Scientist: The target is a DUF4286 family protein from Flavobacteriales: MFIYNVTINVEDSIHEKWKKWMIEIHIPEVLETGCFLESRFSQVIVKEESGTTYSIQYLYNDKEDFKVYEQLYAEELRNKTEDLFGGKYVAFRTTLDIIDIKNKKSL

The starting nanobody, numbered sequentially along its chain, is: QVQLQESGGGLVQPGGSLRLSCAASGDISRFLRMGWYRQSPGKQRELVATITNGGKADHVYSVKGRFTISRENAKNAWYLQMNSLKPEDTGVYYCHAKDYDFRNSWGQGTQVTVSS

Backbone model:
Amino acid sequence: MFIYNVTINVEDSIHEKWKKWMIEIHIPEVLETGCFLESRFSQVIVKEESGTTYSIQYLYNDKEDFKVYEQLYAEELRNKTEDLFGGKYVAFRTTLDIIDIKNKKSL
Amino acid sequence: QVQLQESGGGLVQPGGSLRLSCAASGDISRFLRMGWYRQSPGKQRELVATITNGGKADHVYSVKGRFTISRENAKNAWYLQMNSLKPEDTGVYYCHAKDYDFRNSWGQGTQVTVSS
């Protein structure tokens, strides 16, 4: 199991419009590709000098799923974000290999 | 569990057409994503096209405009219409499905040969 994580800082001027677009349009479009099991959209809780920082985590089960995403969808979906909000956000993308999950209710 | 069987492969001249079919042994509405892969001699298996349960069809750049993936839920099948075939399209074509538990199913493959 793996996570595609996008860490993004958005400027105040686009913040509410971008957040609404993420929830209502972009994240649903990413999930519709069939490459990811789920998404988690979170605000990063830190002291910021400017803007607001978010994390969007997309869960996927094997490396082929992310290869499909990168090959068919990633550029198009990133271009949509750039067309709407270009110059007003900065994004950093990582992939995570989930090593372990604990559940306090186990057993 | 779900078995997949390809058909429609064969020998065709450059510029010709073929239609591949993938028949599933069960209801394909259980699949999150269905697709076609191909493997040329001496190369790794590569993606050709996908279609989601919602009907979103997408194709890799090298086949865009020539190949079309489609599905038919009533027949538990999906298809690859291949037009304007080129020698570089030669290979074994595999149908693939991923269910909502992210389990993979693969067909055994069908040979497509594009040669004069």

Colleague: Nothing here comes from an assay; all structures and effects on binding are a model's predictions.

Scientist: What does T52L/D58S, in the binder's CDR2, do?

Colleague: It ranks higher than the start and becomes the running best. Leu52 keeps threonine's contact with target Thr33 and also reaches Tyr73, plausibly because a longer, greasy side chain suits that ring. Ser58 gives up aspartate's hydrogen bond to Tyr73 and rests against target Leu72. Binder Lys56 gains a salt bridge to Glu76, while Lys98 loses one to Asp62. Either change could be responsible.

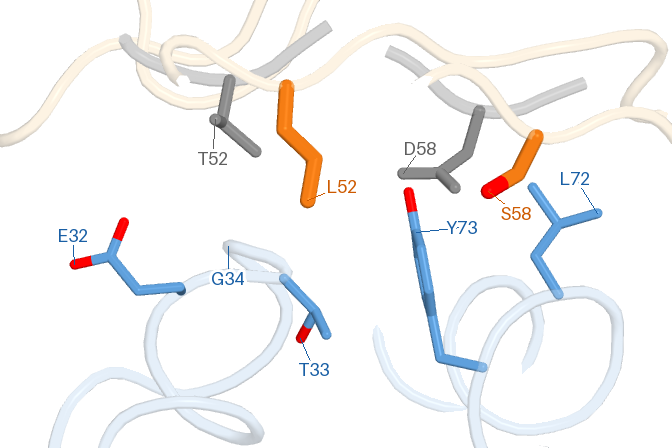
T52L/D58S near target Thr33, Leu72 and Tyr73, with old side chains gray, new ones orange and target residues blue. These views use one predicted model apiece and draw its polar contacts as dashes; a bond that most other predictions lack is treated as absent in the text.

Scientist: What about L52N/K98H on that background?

Colleague: Predicted affinity falls sharply, and the model cannot place the binder reliably. Asn52 puts a polar amide where leucine lay against target Thr33 and Tyr73. In CDR3, mostly neutral His98 is a poor substitute for the lysine paired with target Asp65. Both losses may matter.

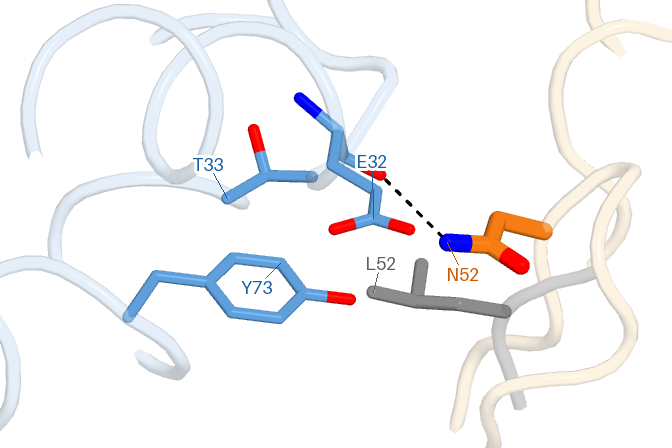
L52N beside target Glu32, Thr33 and Tyr73.

Scientist: And L32Y/N104Q?

Colleague: That variant ranks far lower, with no dependable binding position. Leu32, in CDR1, sits against target Gly34, where a tyrosine ring may be too bulky. Binder Asn104 has no lasting target contact in the running best, so position 32 is the likelier cause, though it is not isolated.

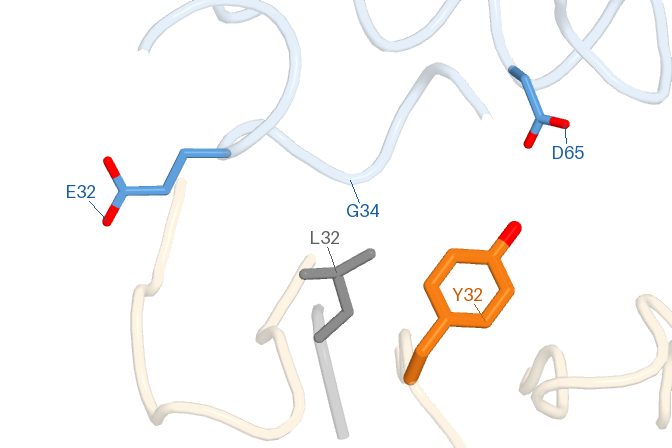
L32Y near target Glu32, Gly34 and Asp65.

Scientist: How does R33F/S58V fare?

Colleague: It is far less likely to bind, by the model, and its placement is uncertain. Binder Arg33 hydrogen-bonds to the backbone of target Thr33 and Gly34, forms a salt bridge with Asp65 and leans on Val68. Phenylalanine can supply only the nonpolar contact. That seems a greater loss than exchanging serine for valine beside target Leu72.

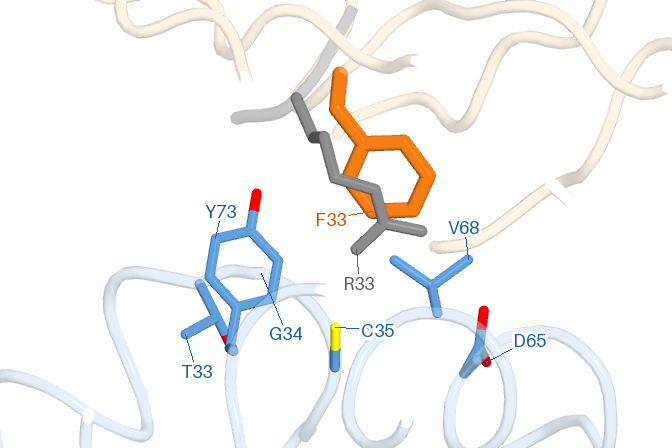
R33F among target Thr33, Gly34, Asp65 and Val68.

Scientist: Suppose the changes are L32M/R33N/S58D.

Colleague: They are expected to reduce affinity greatly, and no clear complex emerges. Asn33 can form hydrogen bonds, but lacks arginine's reach and its charge for target Asp65. Met32 brings a more flexible chain to target Gly34, and Asp58 restores a charge near Leu72. Their effects cannot be separated.

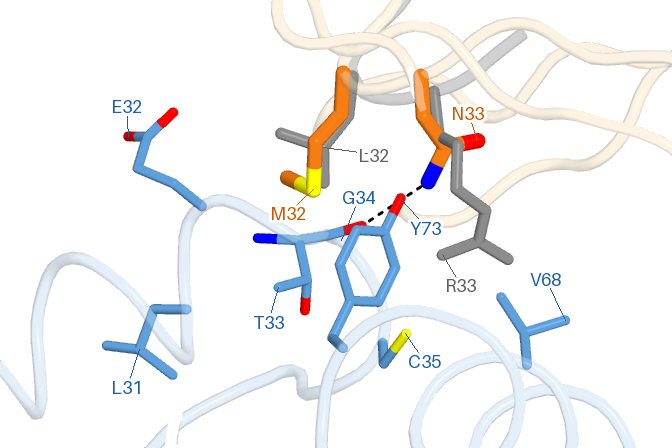
R33N and L32M near target Thr33, Gly34 and Val68.

Scientist: What happens with L32I/G54S/S58N?

Colleague: Predicted affinity rises, making this the running best. Ile32 keeps leucine's contact with target Gly34 and adds Glu32. Asn58 touches both Leu72 and Tyr73 on the target, where serine touched only Leu72, and binder Phe102 regains a contact with Cys35. Like the glycine before it, Ser54 has no persistent partner, so a closer fit at 32 and 58 is the likelier explanation.

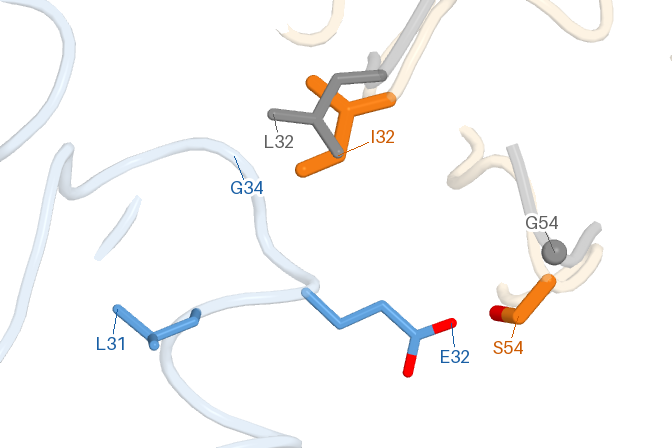
L32I/G54S near target Leu31, Glu32 and Gly34.

Scientist: From there, I32K/H59W?

Colleague: It ranks much lower. Lys32 still meets target Gly34 but loses Glu32, forming no salt bridge despite the opposite charge. Binder Arg33 loses its hydrogen bond to the Thr33 backbone, and Phe102 slips off Cys35. Trp59 only grazes target Leu72, as histidine did, which suggests the trouble lies around position 32.

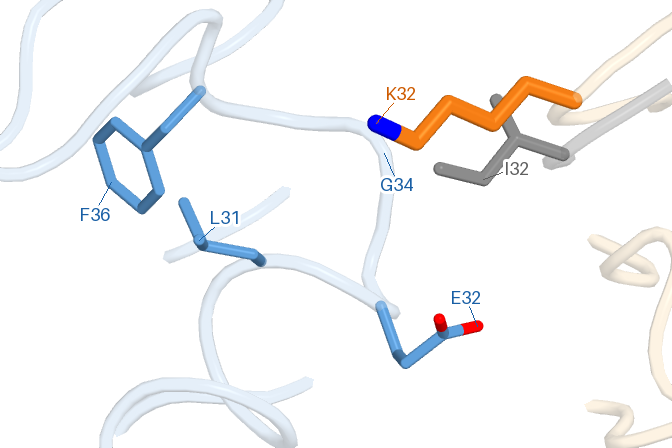
I32K beside target Glu32, Gly34 and Phe36.

Scientist: What does the model make of R33H/F102L?

Colleague: Predicted affinity drops steeply, leaving no trustworthy binding arrangement. His33 is shorter than arginine and mostly uncharged, so it probably cannot link the target's backbone to Asp65. Leu102 stays hydrophobic but lacks the broad ring that covers target Gly34, Cys35, Phe36 and Leu37.

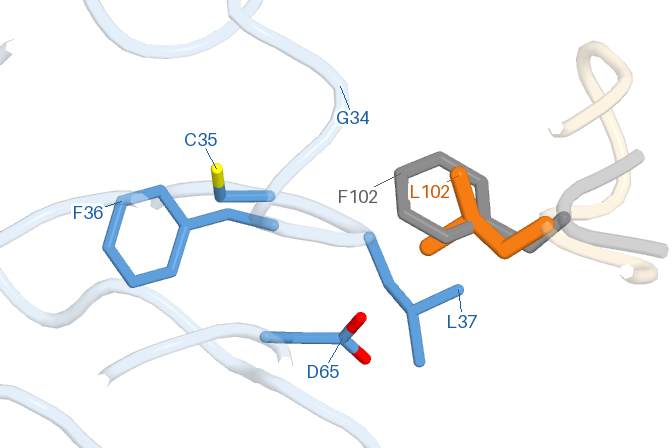
F102L against target Gly34, Cys35, Phe36 and Leu37.

Scientist: And S54D/K56R, in CDR2?

Colleague: This pair is expected to enhance affinity and is carried forward as the running best. Arg56 abandons lysine's salt bridge with target Glu76 to lie against Glu29 and hydrogen-bond to its backbone. Asp54 touches target Glu32, which serine did not, and binder Tyr100 also settles against Glu32. Two acids make unlikely partners, so the gain may come from how the loop sits along this helix.

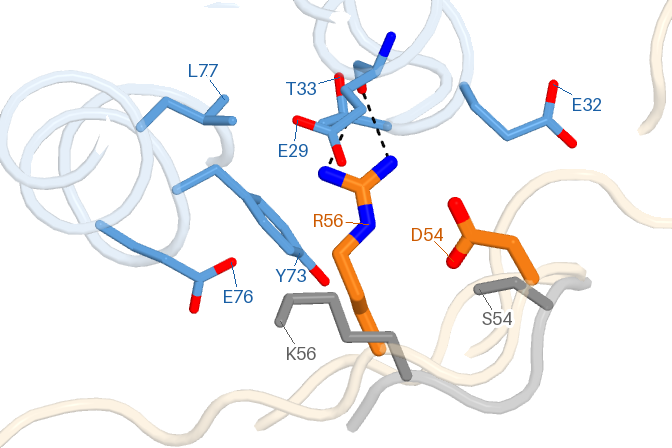
S54D/K56R near target Glu29, Glu32 and Glu76.

Scientist: How about T50W/L52W?

Colleague: By the model, binding becomes far less likely, with no settled orientation. Binder Thr50 touches target Leu72 and hydrogen-bonds to Tyr73, while Leu52 fits against Thr33 and Tyr73. Two tryptophans probably overcrowd this space, and the threonine hydroxyl is gone too.

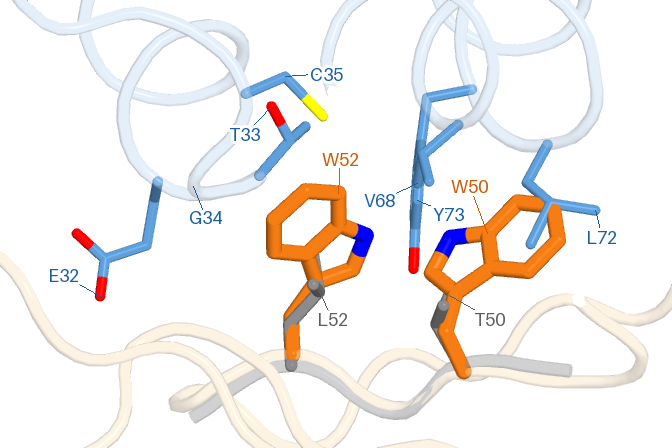
T50W/L52W laid onto the earlier design's pose, near target Thr33, Leu72 and Tyr73.

Scientist: What if I32L/R56K/N58D brings back the starting residues at those positions?

Colleague: The variant ranks far below the running best. Leu32 keeps target Gly34 but loses Glu32, as do binder Asp54 and Tyr100. Lys56 leaves target Glu29 and only brushes Tyr73 and Glu76. Asp58 still touches Leu72 and Tyr73, but lacks the hydrogen bond Asn58 makes to the Leu72 backbone in the running best, presumably because a carboxylate cannot donate one.

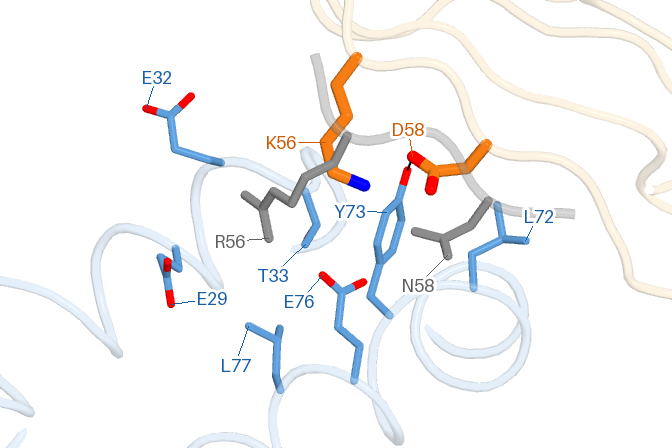
N58D and R56K near target Glu29, Leu72, Tyr73 and Glu76.

Scientist: Where does L52H/R56K/N58L land?

Colleague: Its predicted affinity is much lower. His52 keeps leucine's contacts and even adds a hydrogen bond to target Tyr73, while Lys56 pairs with Glu76. However, the hold on target Glu29 disappears, binder Asp54 and Tyr100 no longer nestle against Glu32, and Leu58 cannot make asparagine's bond to the Leu72 backbone. The new polar contacts apparently do not compensate.

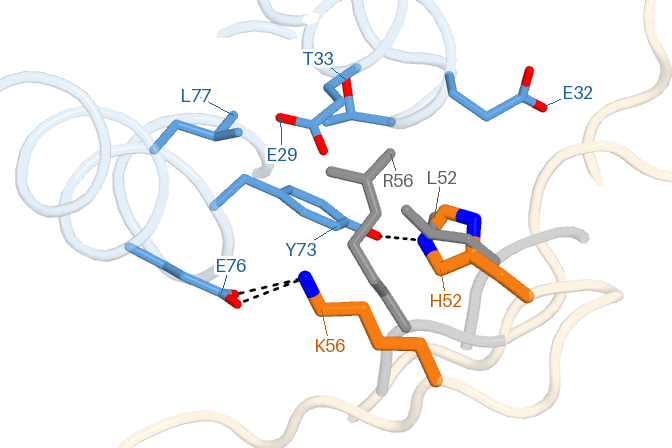
L52H/R56K near target Glu29, Thr33, Tyr73 and Glu76.

Scientist: And N53R/R56Y?

Colleague: A large reduction in affinity is expected. Tyr56 lies against target Tyr73 and hydrogen-bonds to Glu76, giving up Glu29. Arg53 finds no stable partner, whereas asparagine at least skimmed target Glu32. That glutamate also loses its contacts with binder Ile32 and Asp54 and its hydrogen bond with Tyr100, so the grip on this helix seems to loosen.

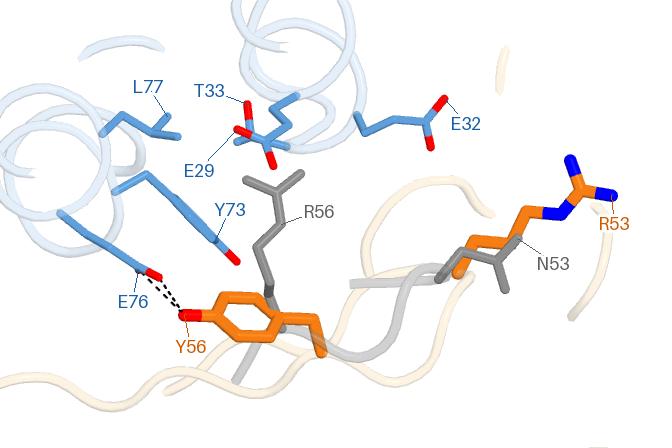
N53R/R56Y near target Glu29, Glu32, Tyr73 and Glu76.

Scientist: What comes of R56K/F102I?

Colleague: It ranks a long way lower. Lys56 again trades target Glu29 for Glu76, this time close to the like charge of target Lys80. Ile102 retains Gly34, Phe36 and Leu37 but misses Cys35, which phenylalanine reaches. Binder Asp54 and Tyr100 lose their snug fit with Glu32, and Asn58 leaves Tyr73. The recurring losses at Glu32 suggest that Arg56 helps position its neighbors.

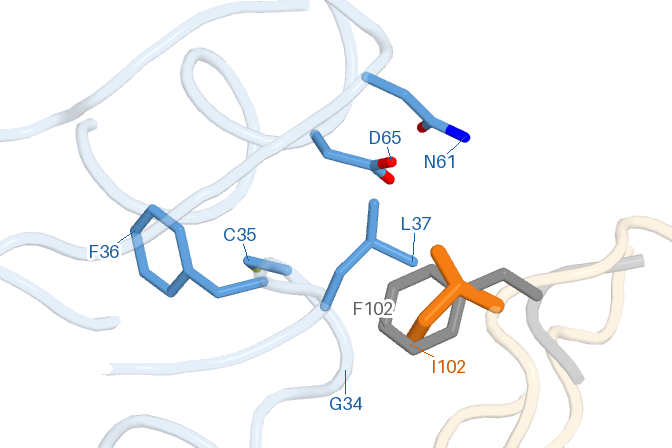
F102I against target Gly34, Cys35, Phe36 and Leu37.

Scientist: How does N58S/Y100F/N104D compare?

Colleague: Predicted affinity falls, though not drastically. Ser58 preserves asparagine's contacts, including the bond to the target's Leu72 backbone. Phe100 lacks tyrosine's hydroxyl and loses both the hydrogen bond and the contact with target Glu32. Asp104, replacing an unengaged asparagine, puts negative charge near target Asp62. Binder Arg56 gains a salt bridge with Glu32, but Asp54 now faces that acid as a like charge. The lost bond and the repulsion are plausible causes.

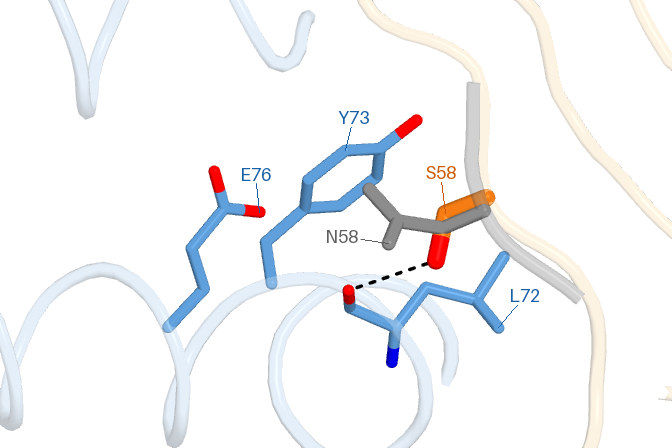
N58S beside target Leu72, Tyr73 and Glu76.

Scientist: What about R33K/K98H?

Colleague: The model finds it much less likely to bind and cannot dock it convincingly. Lys33 keeps the charge, but its amine cannot reproduce the spread of hydrogen bonds that arginine offers the backbone of target Thr33 and Gly34. His98 probably forfeits lysine's salt bridge with Asp65, so both partners of that target acid are altered together.

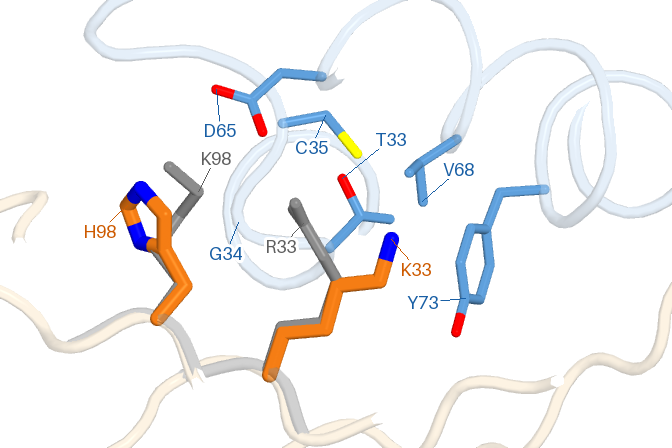
R33K/K98H laid onto the earlier design's pose, near target Thr33, Gly34 and Asp65.

Scientist: And N58I/K98Y?

Colleague: It ranks far lower, and where it would sit is unresolved. Isoleucine cannot donate Asn58's hydrogen bond to the backbone of target Leu72, and tyrosine cannot replace Lys98's salt bridge with target Asp65. Each removes a specific polar contact, and either could account for the result.

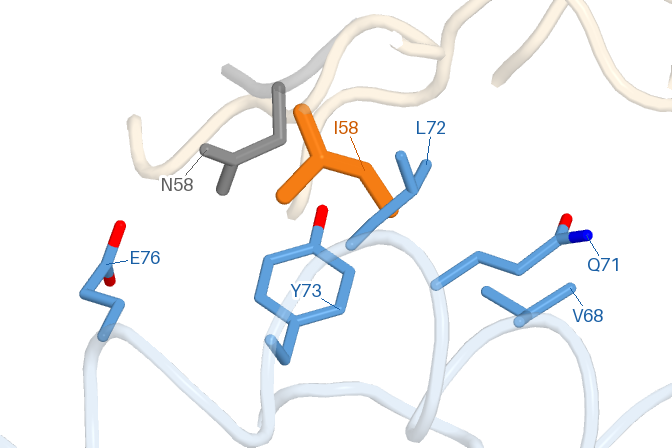
N58I laid onto the earlier design's pose, near target Leu72 and Tyr73.

Scientist: Which design is best overall?

Colleague: The one reached with S54D/K56R. It carries L32I/T52L/G54D/K56R/D58N relative to the start, ranks far higher, and has a confidently predicted interface. Its sequence is: QVQLQESGGGLVQPGGSLRLSCAASGDISRFIRMGWYRQSPGKQRELVATILNDGRANHVYSVKGRFTISRENAKNAWYLQMNSLKPEDTGVYYCHAKDYDFRNSWGQGTQVTVSS

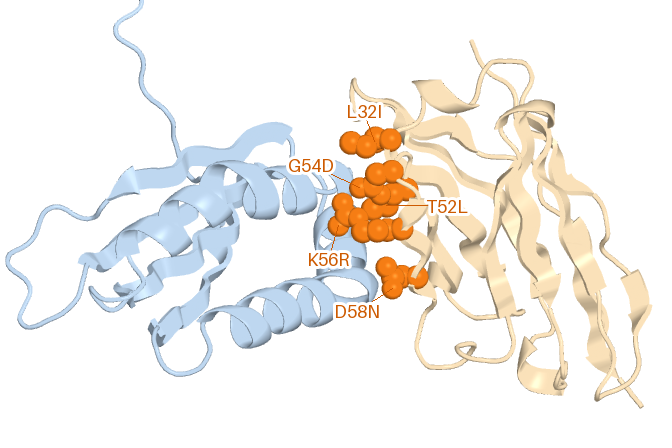
The final complex, with the target pale blue, the binder pale orange and side chains that differ from the start as orange spheres.

Scientist: So what does this target want from a binder?

Colleague: The predictions favor positive charge facing target Asp65, from binder Arg33 and Lys98, with the arginine also bonding to the backbone of Thr33 and Gly34. They favor Phe102's ring across the target's stretch from Gly34 to Leu37, and medium-sized aliphatic side chains at Ile32 and Leu52. Around target Leu72 and Tyr73, small hydrogen-bond donors suit binder positions 50 and 58. Arg56 holds target Glu29, while Tyr100 and Asp54 meet Glu32. Framework Tyr37 bonds to target Glu64, and Leu47 covers Val68 and Leu72, though neither is varied.

The predictions disfavor variants that replace Arg33, Lys98, Phe102 or Arg56, add bulky rings at 32, 50 or 52, remove the hydroxyl at 100, or put an acid near target Asp62. Since every variant combines changes, these preferences for individual positions remain inferences.